# Designing a nanobody against a Pokkaliibacter LPD29 domain-containing protein

Target, an LPD29 domain-containing protein from Pokkaliibacter: MNSLSPSTLSLMQNFHAEVRRLRDAAAYRHLHRSGSSDLYSSKLAAKNIRATLKHTFPAETFSVRMNGFIAITIRWESELSSNEVEACIAPFQMRAEQGNKSTPWQSVFGWVKTIALHREGCE

Starting nanobody, numbered sequentially along the chain: QLQLVESGGGLVQAGGSLRLSCTASGSTYRMGWFRQGPGKEREFVAYIIDPGGITYYADSVKGRFTISRDNAKNTLYLQMNSLKSEDTAVYYCAARRTYGGTRYVWGKGTRVTVSS

Here is the predicted structure of the unmutated complex.
């Protein structure tokens, strides 16, 4: 009759604690939290990727386009490297080792399976 | 003109630690570290936004390197732990001014050599 082991309960408590921390974090007040009005997690992710890019690189212009429900394409023309851009948006990408389980970040701010980065104007 | 001066480079054994410093002569919005290894392109390591703000790391250094900033001293730090031979590079401090163009201002670099 045991529904949860002690280690499973601890993992659930840690997950919920981090979700609460992220939802209340002043550092991320520029981001939209998940709620009942969000249709799909990828729409929320797209909004938050745009907000992250504006917050992180306010002098830059980015194009952020959804490709269906699971993919986003990001384009820009400046000298920013793909690795710089990837670093701030990587938390939104659900990686294969997650086994289709959201991280606390992703449950609060949304996720996608694929992020494609294209720096325009480079040969 | 914004100027950046790095220090703290040197020779260290694999598994060791080193702390780099970079002092800025003026206001910045985003400061970071880049590195260029032998025969490689310059690559992103880490950056920090706003005084004491959000930090971002390249995957290759996550969990080993910590970026921080002391706003009173206008100084950026990179604490490098668990160093590996592939961390051998010239490390550059880079910054964006609080306003103005889109280009980084770069320091002259400090050399880090990790011996096995």

All structures and binding outcomes here are computer predictions, not measurements.

## 1. G52T and Y99P

Together, G52T and Y99P are predicted to destabilize the complex greatly, so the starting nanobody remains the current lead. Neither binder Gly52, in the CDR2 loop, nor Tyr99, in CDR3, has a lasting target contact, yet the variant cannot be placed reliably. Lost contacts do not explain this, although both substitutions restrict the backbone and might reshape their loops.

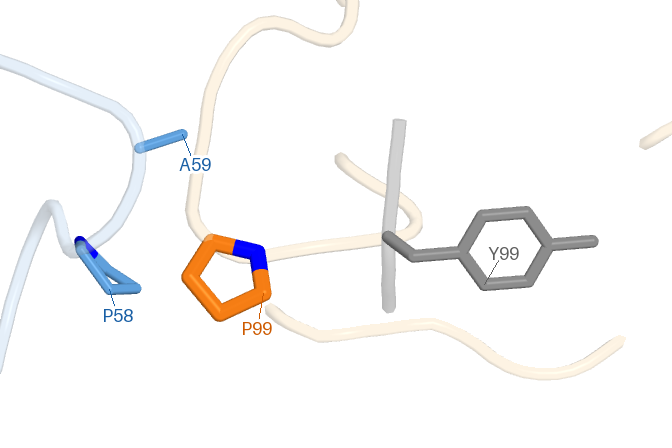
Y99P overlaid on the lead's pose, with the old side chain gray, the new one orange, and target Pro58 and Ala59 blue. Only one of the repeated predictions is pictured each time, with dashes for its possible hydrogen bonds; the text follows the consensus of the predictions, so the two can differ.

## 2. R30Y, Y56L and Y104H

The design with R30Y, Y56L and Y104H underperforms badly in silico. In the lead, binder Arg30 in CDR1 hydrogen-bonds to the backbone of target Thr56 and lies against Phe57. Binder Tyr56, just past CDR2, covers target Ala87 and Cys88, while Tyr104 in CDR3 hydrogen-bonds to target Glu84. The variant has no dependable binding mode, and any of these changes could be responsible.

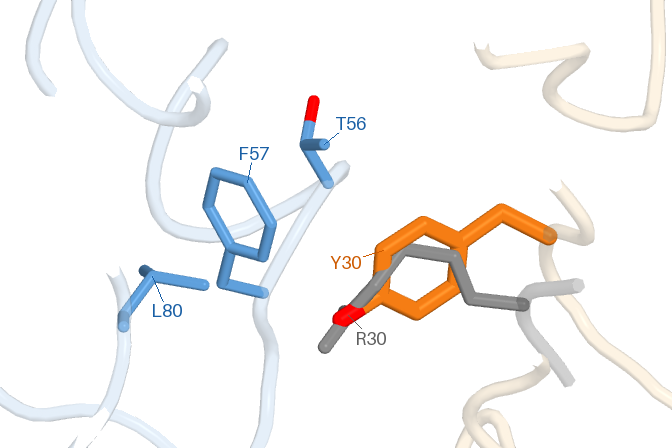
R30Y beside target Thr56, Phe57 and Leu80.

## 3. R30I, Y47D and I49N

R30I, Y47D and I49N are jointly expected to hurt severely. Binder Tyr47, at the start of CDR2, normally spans target Thr56, Phe57 and Glu84 and hydrogen-bonds to the Glu84 backbone, while binder Ile49 rests on Thr56. No convincing complex emerges with the new residues. Aspartate may repel Glu84, and isoleucine cannot reproduce an arginine side chain's hydrogen bond.

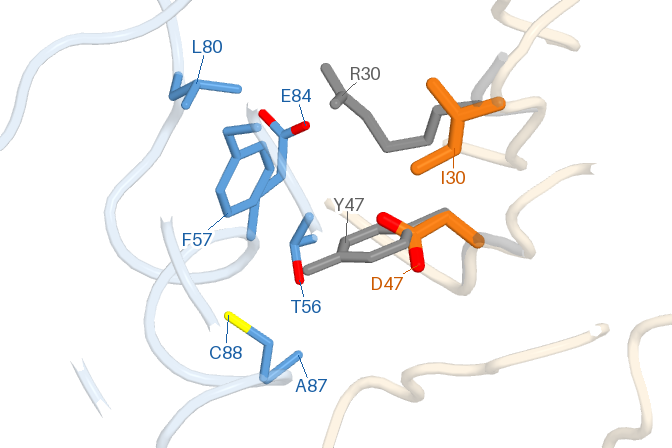
Y47D and R30I overlaid on the lead's pose near target Thr56, Phe57 and Glu84.

## 4. Y99P and Y104R

Pairing Y99P with Y104R is predicted to be damaging. Binder Pro99 only grazes target Pro58 and Ala59. Arg104 replaces the tyrosine's hydrogen bond and packing at target Glu84 with a salt bridge, and binder Tyr56 gains contact with target Thr56. The contacts do not clearly explain the decline, though a charge pair need not repay lost aromatic packing and the cost of shedding water.

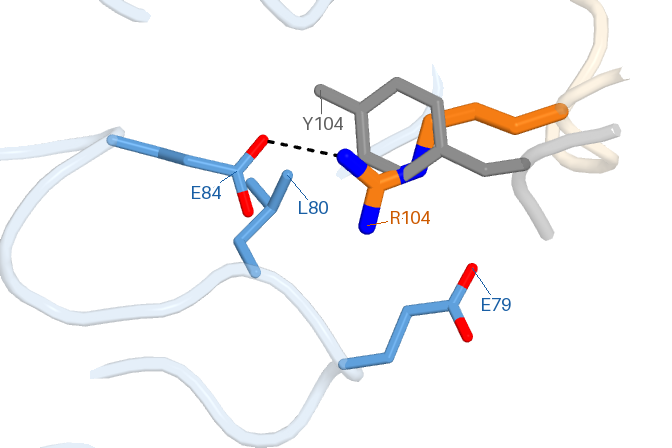
Y104R with target Glu79, Leu80 and Glu84.

## 5. R30I, I49H and D50E

A large destabilization is predicted for R30I, I49H and D50E. The binder's placement becomes uncertain once Arg30 and Ile49, both partners of target Thr56, are replaced; binder Asp50 has no persistent contact to lose. Every design so far that replaces Arg30 fares poorly, suggesting that its bond to the target backbone matters, but none changes it alone.

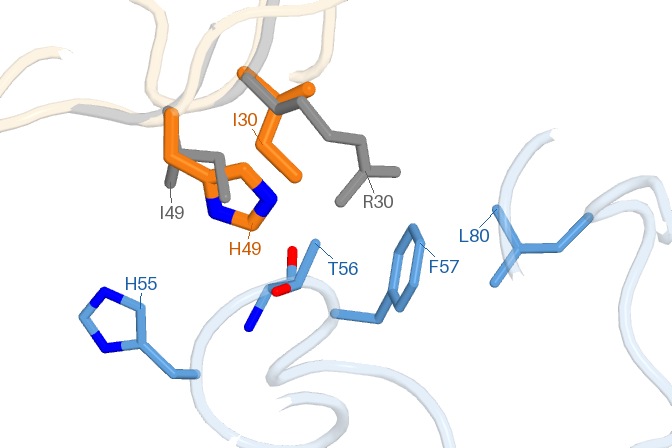
R30I and I49H overlaid on the lead's pose near target His55, Thr56 and Phe57.

## 6. Y29T and R103K

With Y29T and R103K, the nanobody underperforms the current lead by a wide margin in silico. Binder Tyr29, in CDR1, ordinarily lies against target Pro58 and hydrogen-bonds to the His55 backbone, while binder Arg103 touches target Glu79. The variant's pose is unresolved. Lysine preserves the positive charge, so the lost ring is the likelier cause, since aromatic faces pair well with proline.

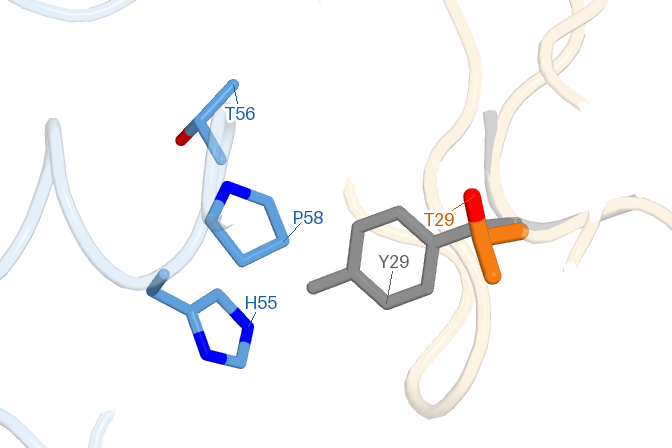
Y29T overlaid on the lead's pose beside target His55, Thr56 and Pro58.

## 7. Y29V and T102P

Y29V plus T102P is predicted to be highly damaging, and again there is no trustworthy pose. Valine is hydrophobic but may be too short to cover target Pro58 as tyrosine does. Proline could also distort CDR3 where binder Thr102 meets target Glu60.

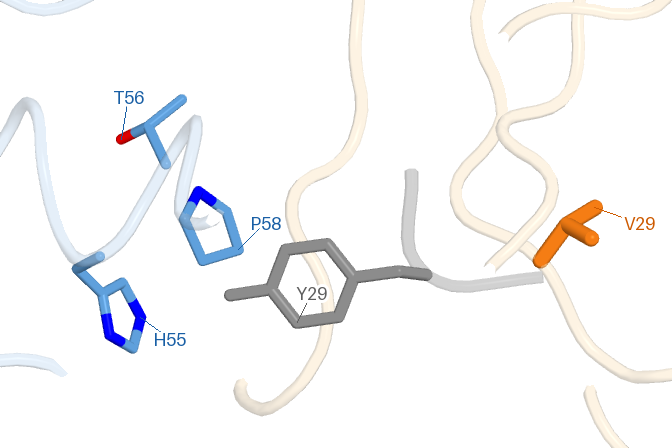
Y29V superimposed on the lead's pose with target His55, Thr56 and Pro58.

## 8. I49F and Y104H

Combining I49F and Y104H is expected to hurt greatly. The variant has no well-defined placement, leaving only the old contacts as a guide. Phenylalanine may crowd the spot where binder Ile49 meets target Thr56, and histidine may not reach target Glu84 as Tyr104 does. The starting nanobody is still the current lead.

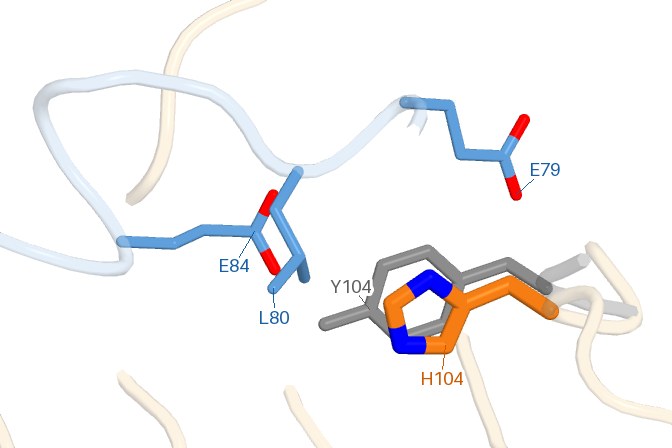
Y104H overlaid on the lead's pose near target Glu79, Leu80 and Glu84.

## 9. Y29F, Y99P and Y104R

Y29F, Y99P and Y104R together are predicted to stabilize the complex, and this design becomes the current lead. Binder Phe29 stays against target Pro58 but gives up the bond to His55. Pro99 brushes target Pro58 and Ala59, and Arg104 forms salt bridges with target Glu79 and Glu84. Binder Tyr47 shifts its hydrogen bond from the backbone of Glu84 to its side chain, and both Tyr47 and Ile49 ease away from target Thr56.

Only Y29F separates this design from design 4, so it earns the credit in this background. Removing the hydroxyl may let the binder settle differently while keeping its ring on the proline.

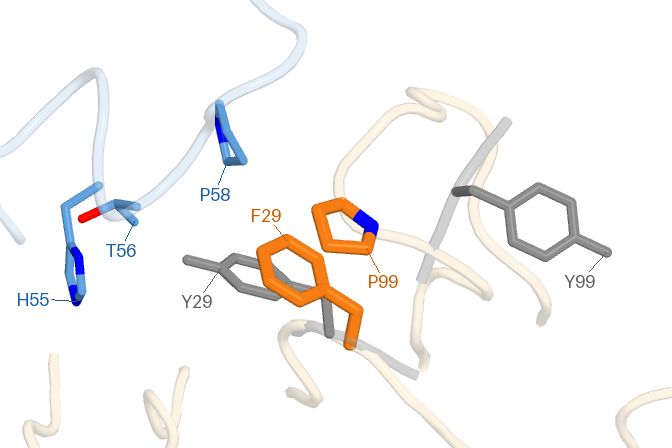
Y29F and Y99P with target His55, Thr56 and Pro58.

## 10. F29V and P99M

Against the new lead, F29V with P99M underperforms sharply in silico. Both substitutions alter binder residues next to target Pro58, and the binding mode becomes uncertain. This agrees with designs 6 and 7 in suggesting that position 29 needs a ring, although losing the rigidity of Pro99 may contribute.

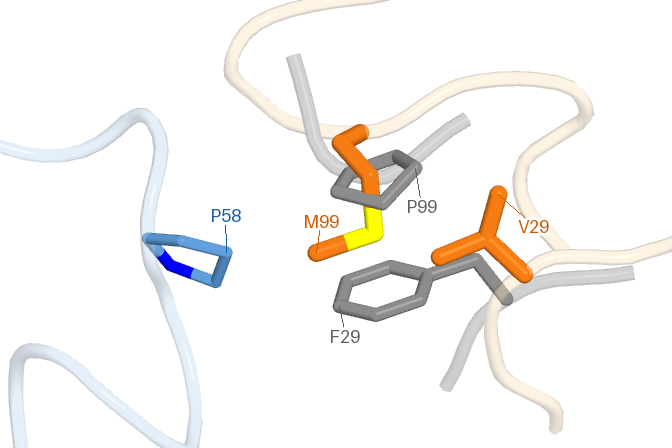
P99M and F29V overlaid on the lead's pose around target Pro58.

## 11. Y47K, Y56W and R96N

Y47K, Y56W and R96N are predicted to destabilize the complex severely. The binder loses the Tyr47 ring that meets target Phe57 and Glu84, takes on extra bulk where Tyr56 covers target Ala87 and Cys88, and gives up the CDR3 arginine that pairs with target Glu60. The resulting structure is unreliable, and the three effects cannot be separated.

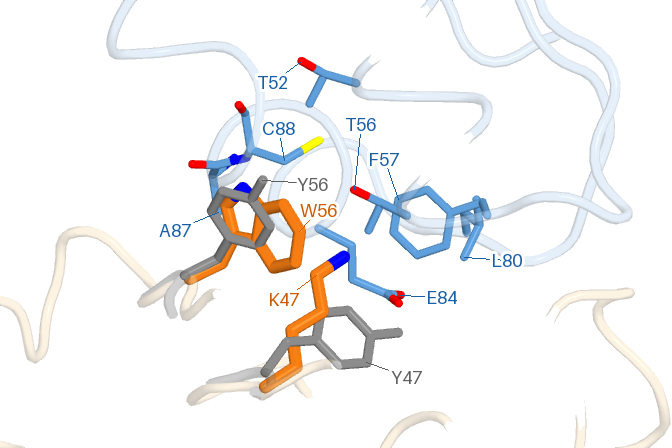
Y47K and Y56W overlaid on the lead's pose near target Phe57, Glu84, Ala87 and Cys88.

## 12. F29Y and R104K

F29Y and R104K are expected to hurt substantially. Binder Tyr29 recovers its hydrogen bond to the backbone of target His55, and Ile49 returns to target Thr56. Lys104 pairs with target Glu84 but misses Glu79. Lysine's shorter reach is not necessarily to blame, because arginine also misses Glu79 in design 4, which shares Tyr29. Regaining a hydrogen bond does not guarantee a better prediction.

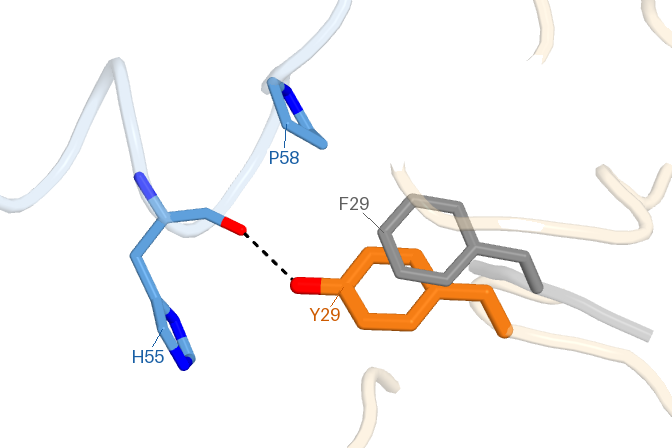
F29Y beside target His55 and Pro58.

## 13. Y56L and T102N

The pair Y56L and T102N is predicted to be very damaging. In the current lead, binder Tyr56 lies on the target helix at Ala87 and Cys88, and Thr102 meets target Ala59. The variant finds no credible fit. As in design 2, leucine may be a poor replacement for a broad ring, though other substitutions accompany it both times.

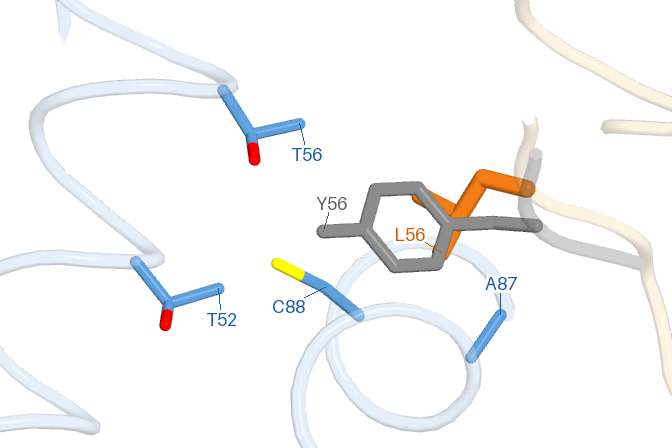
Y56L among target Thr52, Thr56, Ala87 and Cys88.

## 14. Y47F and G101I

In silico, the design carrying Y47F and G101I underperforms heavily. Binder Phe47 keeps contact with target Phe57 and Glu84 and adds Thr56, but cannot hydrogen-bond to Glu84. Ile101 in CDR3, like the glycine before it, only skims target Ala59. The missing hydroxyl is the most visible explanation, although isoleucine might also strain the loop.

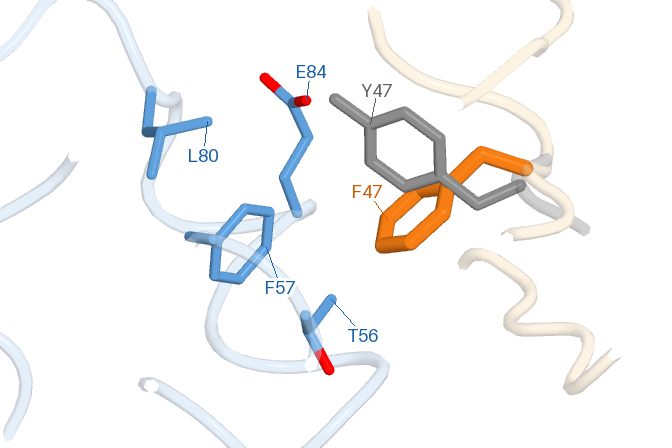
Y47F with target Thr56, Phe57, Leu80 and Glu84.

## 15. Y47N and G52K

Introducing Y47N and G52K is predicted to destabilize the complex strongly. The binder cannot be positioned with any certainty. Asparagine is polar but probably too small to span target Phe57 and Glu84 as Tyr47 does. Lysine also adds bulk and charge where binder Gly52 lightly meets target Ala27.

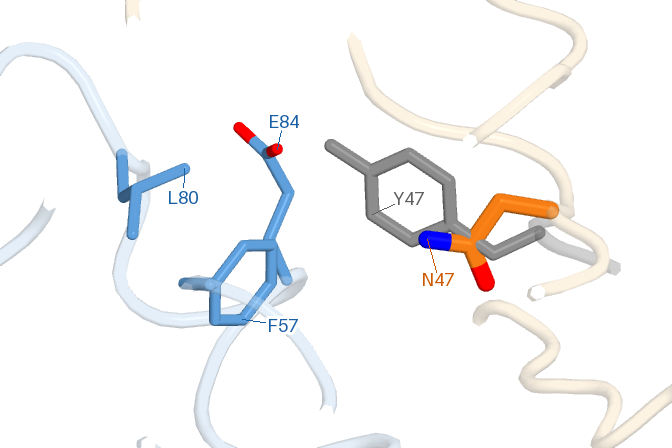
Y47N overlaid on the lead's pose beside target Phe57, Leu80 and Glu84.

## 16. I49L and G101T

I49L with G101T is predicted to be advantageous, and both pass into the current lead. Where binder Ile49 only brushes target His55 and Thr56, Leu49 sits against Thr56. Thr101 remains at the edge of target Ala59. Leucine's different branching may improve the fit, but threonine could also contribute by stiffening CDR3.

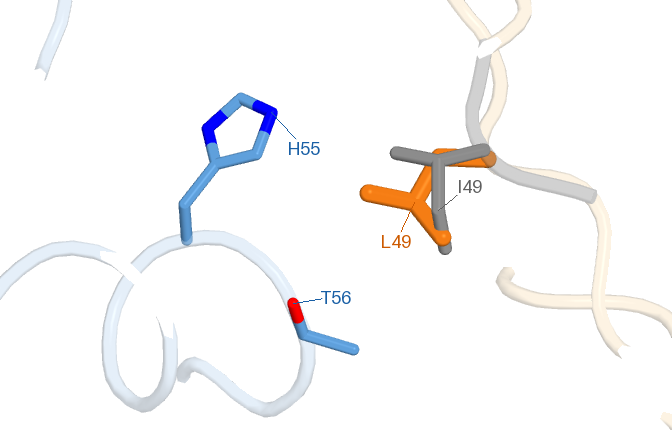
I49L beside target His55 and Thr56.

## 17. G52F and T101V

G52F and T101V are predicted to be tolerated, with essentially no net change, and are not carried forward. Binder Phe52 turns a glancing contact into packing against target Ala26 and Ala27, while Val101 stays marginal at target Ala59. Binder Tyr47 regains target Thr56 and moves its hydrogen bond back to the Glu84 backbone, and Arg104 loses target Glu79. These gains and losses may cancel.

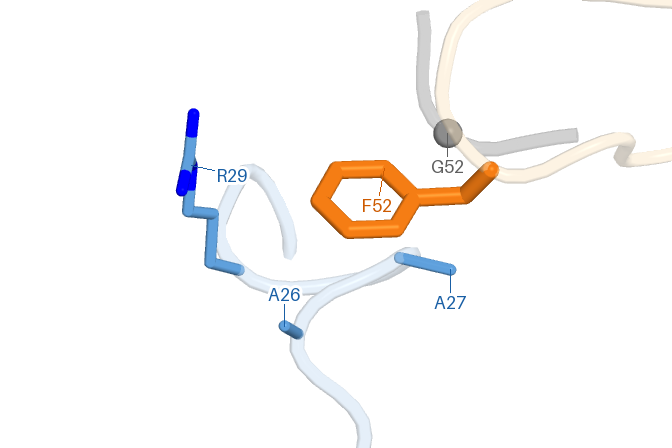
G52F near target Ala26, Ala27 and Arg29.

## 18. R96I and G100S

R96I and G100S are expected to help, and both join the current lead. Binder Ile96 gives up the salt bridge to target Glu60 and has no lasting contact of its own, while Ser100, like glycine, just grazes target Ala59. Binder Arg30 gains packing on target Phe57 but loses packing on Thr56 and a bond to the His55 backbone. Binder Tyr56 gains target Thr56, and Arg104 loses target Glu79. The contacts offer no clear explanation; a better-shaped CDR3 is one possibility.

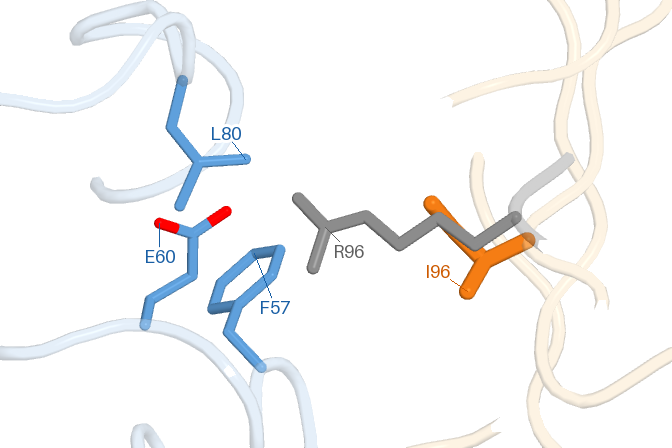
R96I with target Phe57, Glu60 and Leu80.

## What this target wants from a binder

Design 18 is the best overall and far outperforms the starting nanobody in silico, with a confidently predicted interface. It carries Y29F, I49L, R96I, Y99P, G100S, G101T and Y104R.

Final sequence: QLQLVESGGGLVQAGGSLRLSCTASGSTFRMGWFRQGPGKEREFVAYILDPGGITYYADSVKGRFTISRDNAKNTLYLQMNSLKSEDTAVYYCAAIRTPSTTRRVWGKGTRVTVSS

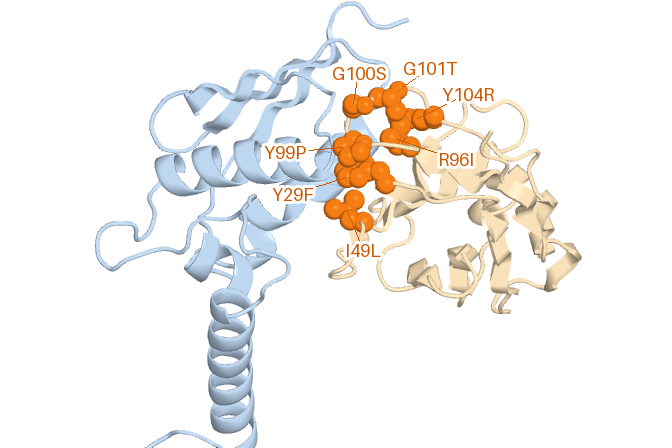
The final complex, with the target pale blue, the binder pale orange, and side chains that differ from the start as orange spheres.

The predictions favor a binder that grips two neighboring patches. On the target stretch from Thr56 to Glu60, they favor an aromatic ring at binder position 29 against target Pro58, with phenylalanine preferred to tyrosine when Pro99 and Arg104 are present. Binder Arg30 supplies a hydrogen bond to the Thr56 backbone, and Leu49, Pro99 and Thr102 add compact packing.

On the target helix from Asn83 to Cys88, the favored arrangement surrounds Glu84 with a hydrogen bond from binder Tyr47, a salt bridge from Arg104, and the rings of Phe34 and Phe44. Binder Tyr56 covers target Ala87 and Cys88, and off to one side Ile54 meets target Ala27 and Tyr28. Positions 34, 44 and 54 are never varied, so their preferences are unknown.

Salt bridges to target Glu60 and Glu79 appear dispensable, and binder positions 52 and 101 accept some variety. The predictions disfavor designs with small side chains at position 29 or replacements for Arg30, Tyr47 or Tyr56, though each of these cautions rests on substitutions made in combination.